# Side-chain swaps in an antibody Fv against a GTA-gp10 family protein

The target is a GTA-gp10 family protein from Dethiosulfovibrionaceae: MEIKLNGKEYAVRYPINSIRLLERQLGRSVFGIFKDIETGNVSFDLMVSVIWAGIIHSNHALTVEAVSQWLEAVHNIAEVFAGCAREFSEACTSRLGVSDKESEPEKN

The starting binder is an antibody Fv: VH: EVQLVESGGGLVQPGGSLRLSCAASGLTFRYFAMSWVRQAPGKGLEWVSVFWDEDNINNADSVKGRFTISRDNSKNTLYLQMNSLRAEDTAVYYCARHRGLFWADVWGQGTTVTVSS VL: DIQMTQSPSSLSASVGDRVTITCRASQSSYTLVNWYQQKPGKAPKLLIYATSYLGSGVPSRFSGSGSGTDFTLTISSLQPEDFAIYYCQEYNFLNAQITFGPGTKVDIK

Predicted starting complex, target first:
């Protein structure tokens, strides 16, 4: 899926390196980040960082601060974040074995 | 596959109590918000109670103080303790799994609660 | 809580028709609308989440959009299995407000 920020379309992807960068950005494990998203414990820092991590693969020079500024012009921030959060959750399910039946080893 | 199965519904008199159970399989309970949603006969859907996590629970105003949602992660079971039941609590009660942007992507089949004399 | 409305409350349509259902919700950049389908005697099923995203396994003839306070569900070509009641549901990230619309019944003409 794609999102539009600052007049440009970005493909939203969460390869392993983007997940690693997200962990570094937030100082927290991907499992904790996943749980916070899924239980509605979403801060602005988490929201902006997840969006940033979703597009960093296309341009490694992107900063959380730049994404934060671009989101000021977005009319429905919740829709942008929801799309990123869904892609992130699918990446966690398929790559890391969290949450769903096809990824369910019952332990992390 | 993810499955939710409700039980514990039945006929109860006004002022009575009932405890609903929702047994889950195919999901790790601690990662997800869960809720109870009810539907009175011929009426729409109404959110009753939400279990976000152990430290964050919300109840609808219509049931606040009477209904208590809880979760036992070791049994993969969500509960709704319903006290001081009223005729307007008559409904099918659904258990639902939520994703973090609060859409219910998995629903149980529902259990029927009838409150009448 | 903010009371949502849905329009129309019911409609009759033929197989192949384009159907549009509108839900009025809170005005906020932090508001999402989800859409559910419910058939008689069955639990609701997620169709559209977060205004415009297609639920898992949902046919592409279903689509969602939103502008201001008006959110729409569109069925591009109605099929026999689409006769059901459709509910919109609002969620606001800032106050965790959750509200269902009253529903729209879609019947065979």
């Amino acid at each position: 899926m794609e999102i539009k920020l600052n007049g440009k379309e970005y493909a939203v992807r969460y390869p392993i390196n983007s997940i690693r960068l997200l962990e570094r950005q937030l100082g927290r494990s991907v499992f904790g980040i996943f749980k916070d998203i899924e239980t509605g414990n979403v801060s602005f820092d988490l929201m902006v960082s997840v969006i940033w991590a979703g597009i960093i693969h296309s341009n490694h020079a992107l900063t959380v601060e730049a994404v934060s500024q671009w989101l000021e012009a977005v009319h429905n921030i919740a829709e942008v974040f929801a799309g990123c959060a869904r892609e992130f959750s699918e990446a966690c399910t398929s790559r890391l074995g969290v949450s769903d039946k096809e990824s369910e080893p019952e332990k992390n | 596959e993810v499955q939710l199965v409700e039980s514990g519904g039945g006929l109860v008199q006004p002022g009575g109590s009932l405890r609903l159970s929702c047994a889950a399989s195919g999901l790790t309970f601690r990662y997800f918000a869960m809720s109870w949603v009810r539907q009175a006969p011929g009426k729409g859907l109404e959110w009753v109670s939400v279990f976000w996590d152990e430290d964050n629970i919300n109840n609808a105003d219509s049931v606040k103080g009477r209904f208590t949602i809880s979760r036992d992660n070791s049994k993969n079971t969500l509960y709704l303790q319903m006290n001081s039941l009223r005729a307007e609590d008559t409904a099918v009660y659904y258990c639902a799994r939520h994703r973090g942007l609060f859409w219910a992507d998995v629903w149980g089949q529902g259990t029927t609660v009838t409150v009448s004399s | 809580d903010i009371q949502m409305t849905q329009s129309p409350s019911s409609l009759s349509a033929s197989v192949g028709d384009r159907v549009t259902i509108t839900c009025r919700a809170s005005q906020s950049s932090y508001t999402l609308v989800n859409w559910y389908q419910q058939k008689p005697g069955k639990a609701p099923k997620l169709l559209i989440y977060a205004t415009s995203y297609l639920g898992s396994g949902v046919p592409s003839r279903f689509s969602g959009s939103g502008s201001g306070t008006d959110f729409t569900l569109t069925i591009s070509s109605l099929q026999p299995e689409d006769f059901a009641i459709y509910y919109c549901q609002e969620y606001n990230f800032l106050n965790a407000q959750i509200t269902f619309g009253p529903g729209t019944k879609v019947d065979i003409k």

The site is largely helical, mixing hydrophobic target residues such as Phe44, Ala78 and Phe81 with charged ones such as Glu38, Arg86 and Asp100. Binder residues are marked heavy or light, and all others belong to the target. Numbering is sequential along each chain.

Every structure and binding effect here is a computed estimate awaiting experimental confirmation. Each variant is built on the best design so far, the incumbent, and compared with it.

## Heavy Gly26→Asn + heavy Tyr31→Gln + heavy Leu101→Trp + light Thr31→Tyr

Heavy Gly26 grazes the target's Asp100 loop, heavy Tyr31 rests against Phe34 and Lys35, and heavy Leu101 against Phe81 and Ala82. Light Thr31 makes a backbone hydrogen bond to Asn76. Does this variant bind more tightly?

Result: No, predicted binding is weaker. Heavy Trp101 reaches Val42 and Met47, but heavy Gln31 loses Lys35, and light-chain contacts with Ile77 and Ala78 lapse. No single swap can be blamed.

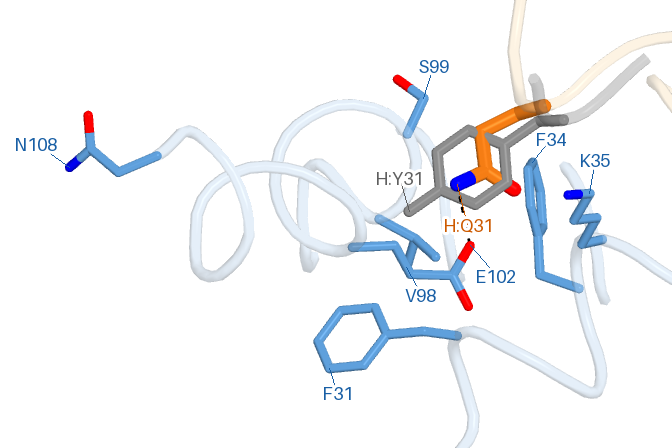
Heavy Tyr31→Gln near target Phe34 and Lys35, with the old side chain gray, the new one orange and target residues blue. Each close-up shows one of several predicted models, with close polar atoms joined by dashes; the text follows the consensus of the predictions, so the two can differ.

## Heavy Leu101→Asp

This CDR-H3 leucine lies against target Phe81 and Ala82. How does an aspartate stack up against it?

Result: Far behind in predicted binding, with no reliable placement on the target. A charge is probably costly to bury on this nonpolar patch.

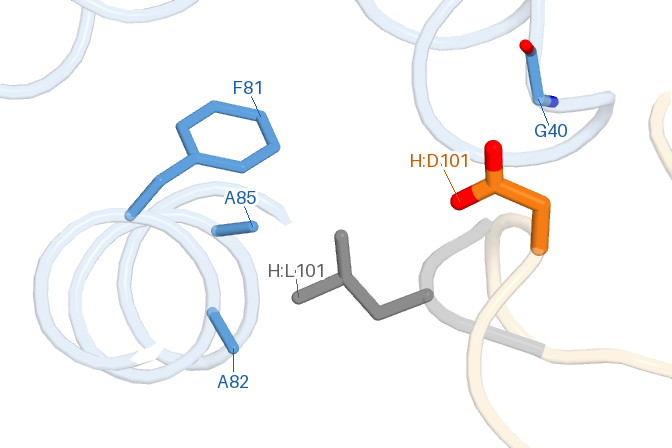
Heavy Leu101→Asp with target Phe81, Ala82 and Ala85.

## Light Ser29→Trp + light Thr31→Tyr + light Leu32→Met + light Ser52→Lys

Light Ser29 pairs its backbone with target Ile77 and Ala78. Light Thr31 hydrogen-bonds to Asn76, light Leu32 touches Ala78, and light Ser52 hydrogen-bonds to Glu79. Are these swaps likely to strengthen binding?

Result: No, they are predicted to weaken it. Light Lys52 gains a salt bridge to Glu79, but light Trp29 finds no lasting contact and light Tyr30 leaves Phe44 and Ile77. Disturbing CDR-L1 may outweigh the new charge pair.

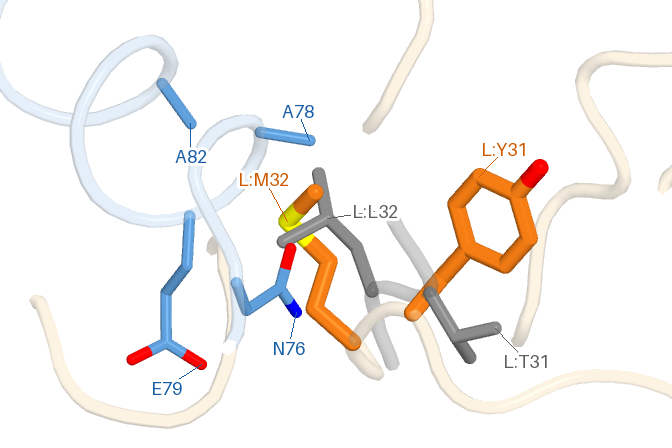
Light Leu32→Met + light Thr31→Tyr with target Asn76, Ala78 and Glu79.

## Light Phe93→Ile

This CDR-L3 ring sits on target Ala78. Does swapping it for isoleucine compromise binding?

Result: No, it is a predicted improvement and becomes the incumbent. Light Ile93 keeps Ala78, while heavy Glu1 and heavy Val2 reach Glu102, heavy Tyr31 gains target Phe31, and light Tyr53 releases Glu79. The smaller side chain may let the Fv settle differently.

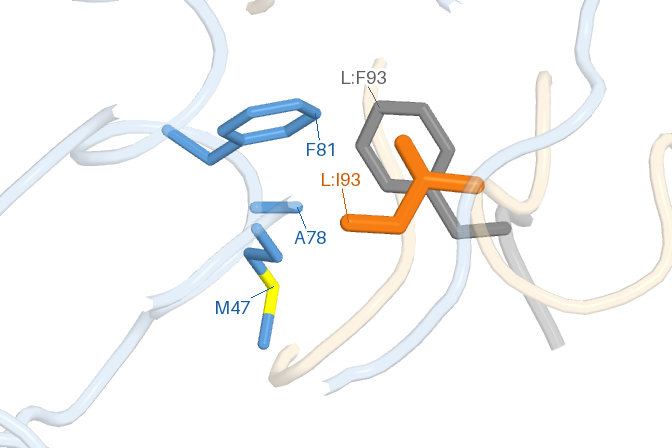
Light Phe93→Ile with target Met47, Ala78 and Phe81.

## Heavy Trp103→Arg

This CDR-H3 tryptophan has no persistent target contact. What would you expect from arginine here?

Result: Expect stronger binding, and the swap is carried forward. The arginine has no stable partner either, so any effect is presumably indirect. Light Tyr30 gains Met47, light Tyr53 gains Arg86 and light Ile93 gains Phe81, although the Glu102 contacts disappear.

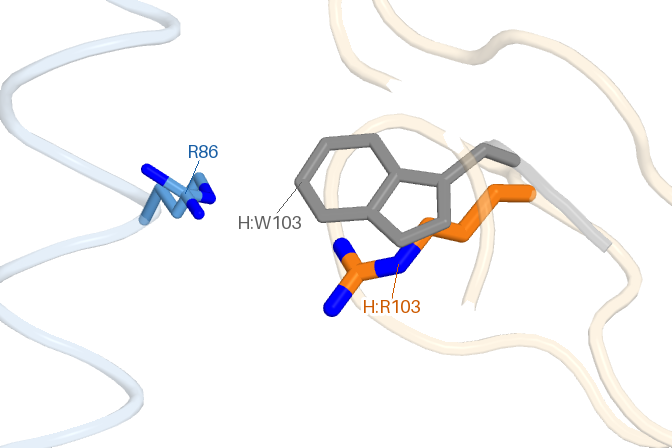
Heavy Trp103→Arg with target Arg86.

## Heavy Arg30→Tyr + heavy Tyr31→Ser + heavy Arg97→Lys + heavy Gly100→Leu

Heavy Arg30 brushes target Lys35, and heavy Tyr31 now covers target Phe31 and Val98. Heavy Arg97 forms a salt bridge with Asp100, and heavy Gly100 a backbone hydrogen bond to Glu38. Does this variant hold the target more tightly?

Result: No, modelled binding is weaker. The binder shifts, with heavy Leu100 against Ile37, Glu38, Ala85 and Arg86, and heavy Arg99 taking over the Asp100 bridge. That may not repay the lost packing of heavy Tyr31.

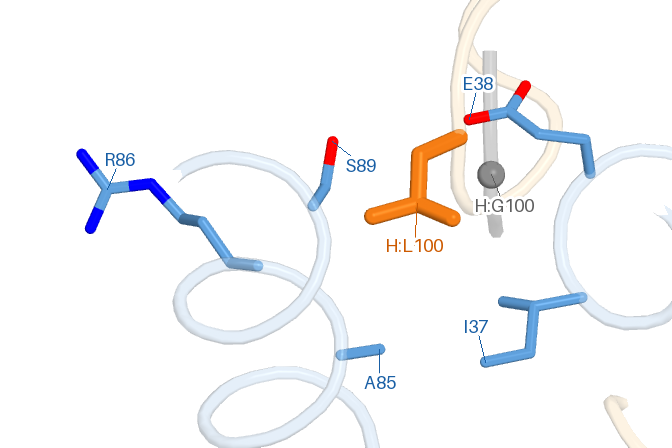
Heavy Gly100→Leu with target Ile37, Glu38, Ala85 and Arg86.

## Heavy Tyr31→Phe + heavy Ala33→Thr + light Ser28→Phe + light Tyr30→Arg

Heavy Tyr31 meets target Phe31 and Val98, heavy Ala33 skims Glu38 and Thr39, and light Ser28 skims Asn76. Light Tyr30 nestles among Phe44, Met47 and Ile77. How does this variant compare with the incumbent?

Result: It is predicted to fall far behind. No dependable bound structure emerges, so contacts cannot say why.

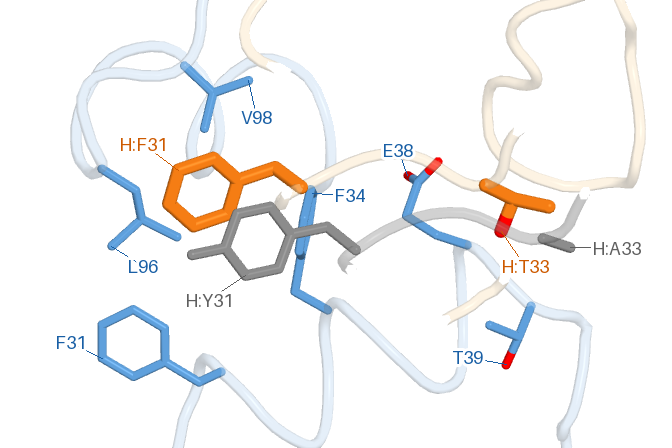
Heavy Tyr31→Phe + heavy Ala33→Thr with target Phe31, Phe34, Glu38 and Thr39.

## Light Tyr30→Arg

Now only the tyrosine against target Phe44, Met47 and Ile77 changes. Is arginine likely to strengthen binding?

Result: No, it is predicted to weaken it greatly. Of those three partners arginine keeps only Ile77, and light Ser29 loses its backbone bond to Ala78. A flexible, charged side chain seems a poor substitute for a ring on this hydrophobic surface.

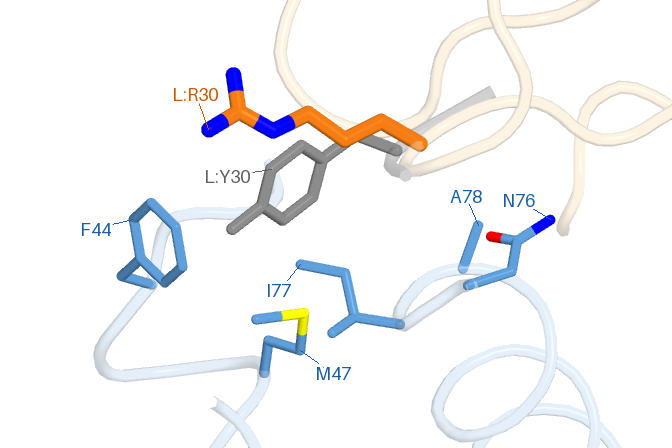
Light Tyr30→Arg with target Phe44, Met47 and Ile77.

## Heavy Gly26→Val + light Ser28→Phe + light Tyr49→Leu + light Leu94→Phe

Heavy Gly26 now pairs backbones with target Lys101, and light Ser28 grazes Asn76. Light Tyr49, a framework residue, lies against Arg86 and hydrogen-bonds to it, while light Leu94 touches Val42 and Phe44. Do these swaps compromise binding?

Result: Yes, severely, by prediction. The binder moves, and light Phe94 meets Val42, Met47 and Ala78, but the other three new residues make no lasting contact. Losing the holds on Lys101 and Arg86 may contribute.

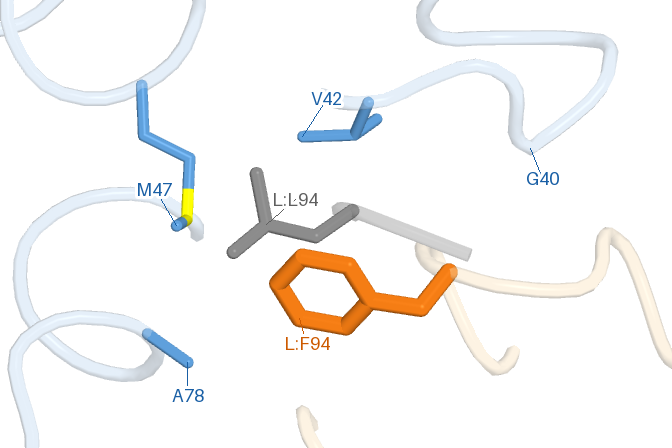
Light Leu94→Phe with target Val42, Met47 and Ala78, the old binder overlaid on the new pose.

## Light Tyr91→Arg

This CDR-L3 tyrosine only just reaches target Gly40. What would you expect with arginine in its place?

Result: Expect weaker binding. Arginine hydrogen-bonds to the Gly40 backbone, but heavy Trp52 loses Gly40 and heavy Tyr31 loses target Phe31. The new bond apparently fails to cover the cost in packing.

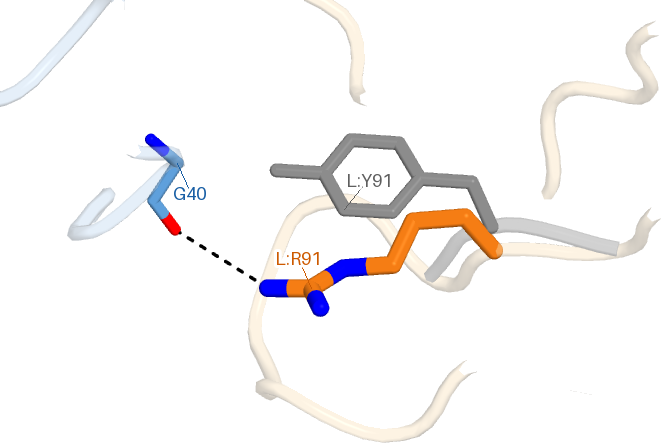
Light Tyr91→Arg with target Gly40.

## Heavy Trp52→Leu + light Ser29→Met + light Thr31→Met + light Tyr49→Asp

Heavy Trp52 covers target Thr39 and Gly40. Light Ser29 bonds to the Ile77 and Ala78 backbone, light Thr31 brushes Ala78, and light Tyr49 holds Arg86. Does this variant bind more tightly?

Result: No, computed binding is far weaker. Light Asp49 forms a salt bridge with Arg86, but heavy Arg103 comes close to that same positive charge. Packing on Gly40, Val42 and Met47 also suffers, and either effect could matter.

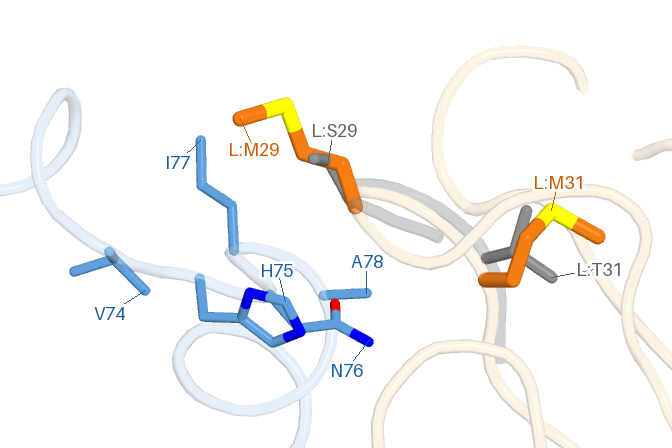
Light Ser29→Met + light Thr31→Met with target Asn76, Ile77 and Ala78.

## Heavy Gly26→Ala + heavy Arg97→Ser + heavy Leu101→Ile + light Leu32→Met

Heavy Gly26 bonds to target Lys101, and heavy Arg97 pairs with Asp100. Heavy Leu101 contacts Phe81 and Ala82, and light Leu32 contacts Ala78 and Ala82. How does this variant stack up?

Result: Far behind in the prediction, with no trustworthy bound arrangement. Serine cannot form the salt bridge, but its share of the loss is unknown.

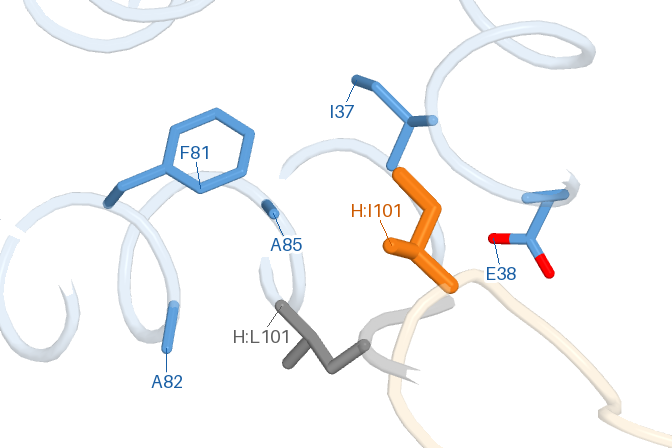
Heavy Leu101→Ile with target Phe81, Ala82 and Ala85, the variant overlaid on the earlier design's pose.

## Heavy Trp52→Phe + heavy Leu101→Thr + light Tyr30→Asp + light Tyr53→Val

Heavy Trp52 lies over target Thr39 and Gly40, and light Tyr53 over Gly83 and Arg86. Heavy Leu101 and light Tyr30 cover the surface around Phe81 and Phe44. Is this set likely to strengthen binding?

Result: No, predicted binding drops sharply, and the binder cannot be placed with confidence. Putting polar residues at heavy 101 and light 30 is a plausible cause, in line with the single swaps there.

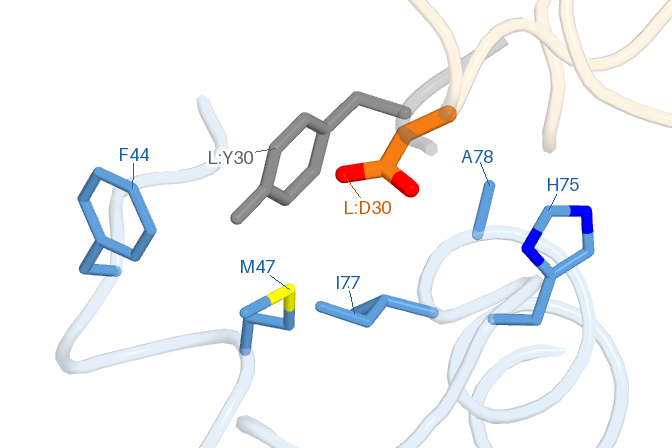
Light Tyr30→Asp with target Phe44, Met47 and Ile77, the variant overlaid on the earlier design's pose.

## Light Leu32→Phe

This CDR-L1 leucine spans target Ala78 and Ala82. Does phenylalanine compromise binding?

Result: Yes, the predicted loss is large. The ring keeps Ala82 but gives up Ala78. Both side chains are hydrophobic, so the likely problem is shape, with a rigid ring fitting poorly so close to the helix.

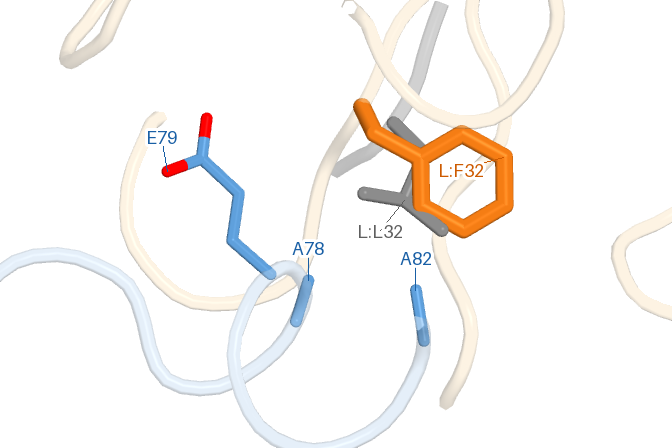
Light Leu32→Phe with target Ala78, Glu79 and Ala82.

## Heavy Asp53→Glu + heavy Gly100→Ser + light Tyr30→Asn + light Ile93→Leu

Heavy Asp53 grazes target Lys35, and heavy Gly100 bonds to Glu38. Light Tyr30 contacts Phe44, Met47 and Ile77, and light Ile93 contacts Ala78 and Phe81. What would you expect from these swaps?

Result: Expect weaker binding. Heavy Glu53 gains a salt bridge to Lys35, heavy Ser100 adds packing, and light Leu93 keeps both partners. Light Asn30, however, abandons the hydrophobic cluster, making it the leading suspect.

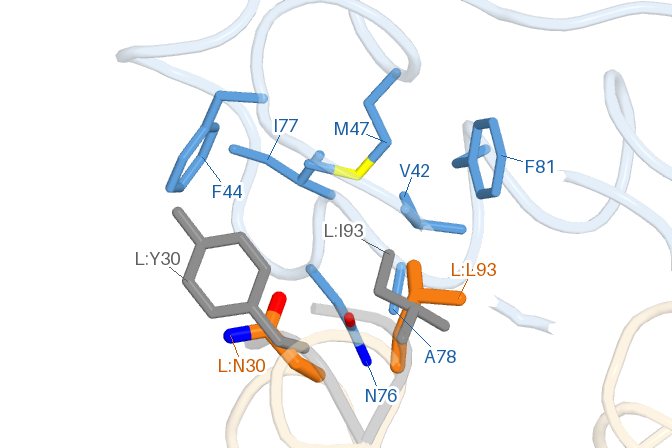
Light Ile93→Leu + light Tyr30→Asn with target Phe44, Ile77, Ala78 and Phe81.

## Heavy Trp52→Tyr + heavy Gly100→Ser + light Ser29→Val + light Leu94→Phe

Heavy Trp52 rests on target Thr39 and Gly40, and light Leu94 on Val42 and Phe44. Backbone bonds link heavy Gly100 to Glu38, and light Ser29 to Ile77 and Ala78. Does this variant bind more tightly?

Result: Yes, it is predicted to, and all four swaps enter the incumbent. Light Phe94 spreads over Val42, Ser43, Phe44 and Met47, while heavy Ser100 keeps Glu38 and adds a hydrogen bond to Ser89. Heavy Tyr52 and light Val29 touch only faintly. The gains may outweigh those losses, but no swap earns the credit alone, and light Phe94 and heavy Ser100 each appear in an earlier losing variant.

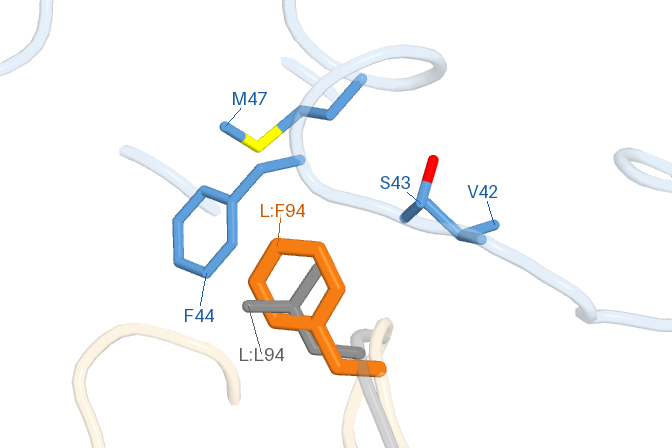
Light Leu94→Phe with target Val42, Ser43, Phe44 and Met47.

## Light Phe94→Tyr

This swap adds a hydroxyl to the ring covering target Val42, Ser43, Phe44 and Met47. How does it stack up against the incumbent?

Result: Behind it on predicted binding. Tyrosine retains only Phe44, and heavy Ser100 loses Ser89. The hydroxyl probably has too little room or no polar partner here.

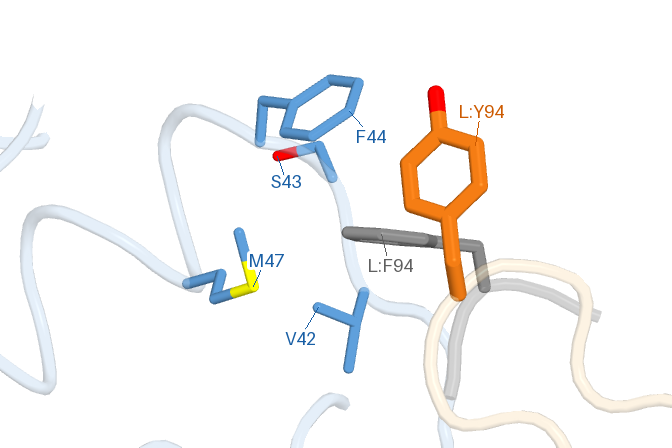
Light Phe94→Tyr with target Val42, Ser43, Phe44 and Met47.

## Heavy Tyr52→Ile

This CDR-H2 tyrosine skims target Lys35 and Thr39. Is isoleucine likely to strengthen binding?

Result: No, it is predicted to weaken it. Isoleucine settles against Thr39 and heavy Phe102 gains Gly40, but heavy Ser100 again loses Ser89. A small rearrangement may be responsible, though the contacts leave this unsettled.

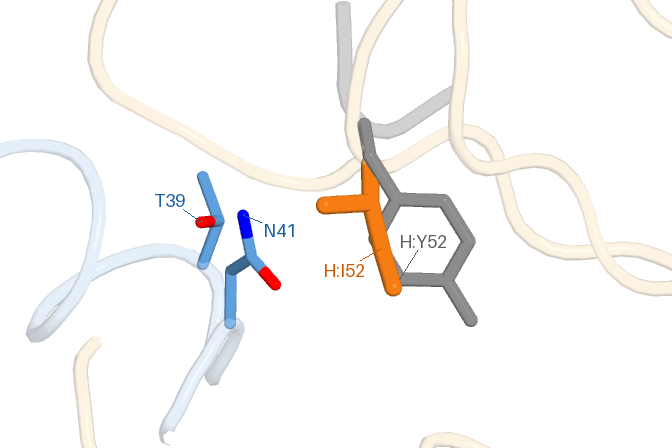
Heavy Tyr52→Ile with target Thr39 and Asn41.

## The final design and what the target wants

The best design carries heavy Trp52→Tyr + heavy Gly100→Ser + heavy Trp103→Arg + light Ser29→Val + light Phe93→Ile + light Leu94→Phe. It is predicted to bind far better than the start, through a confidently modelled interface.

Its sequence is: VH: EVQLVESGGGLVQPGGSLRLSCAASGLTFRYFAMSWVRQAPGKGLEWVSVFYDEDNINNADSVKGRFTISRDNSKNTLYLQMNSLRAEDTAVYYCARHRSLFRADVWGQGTTVTVSS VL: DIQMTQSPSSLSASVGDRVTITCRASQSVYTLVNWYQQKPGKAPKLLIYATSYLGSGVPSRFSGSGSGTDFTLTISSLQPEDFAIYYCQEYNIFNAQITFGPGTKVDIK

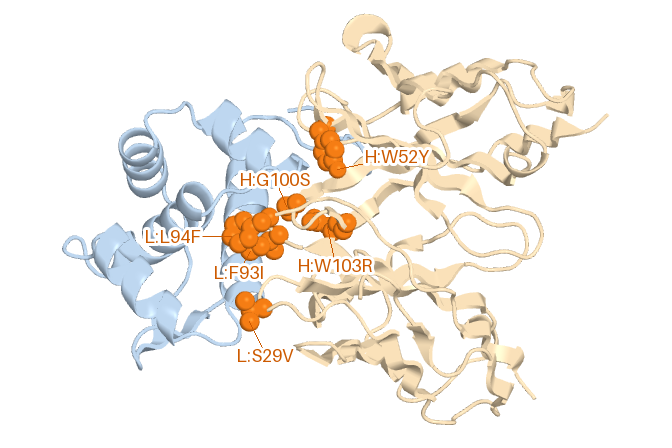
The final complex, with the target pale blue, the binder pale orange and side chains that differ from the start as orange spheres.

The predictions favor closely fitted nonpolar cover on the target's hydrophobic face. That means rings at light Tyr30 and light Phe94 around Phe44, and aliphatic side chains at light Leu32, light Ile93 and heavy Leu101 along Ala78, Phe81 and Ala82. Heavy Tyr31 covers a second patch at target Phe31 and Phe34.

Around this core, the favored design pairs heavy Arg97 with Asp100, heavy Arg99 with Glu38 and heavy Ser100 with Ser89, and sets light Tyr49 and light Tyr53 against Arg86, though none of these is tested alone. At heavy 103, arginine is favored over tryptophan even without a direct contact.

The predictions disfavor arginine at light 30 or 91, aspartate at heavy 101, phenylalanine at light 32, a ring hydroxyl at light 94 and isoleucine at heavy 52. Above all, they argue against giving up well-fitted hydrophobic packing to gain one more salt bridge or hydrogen bond.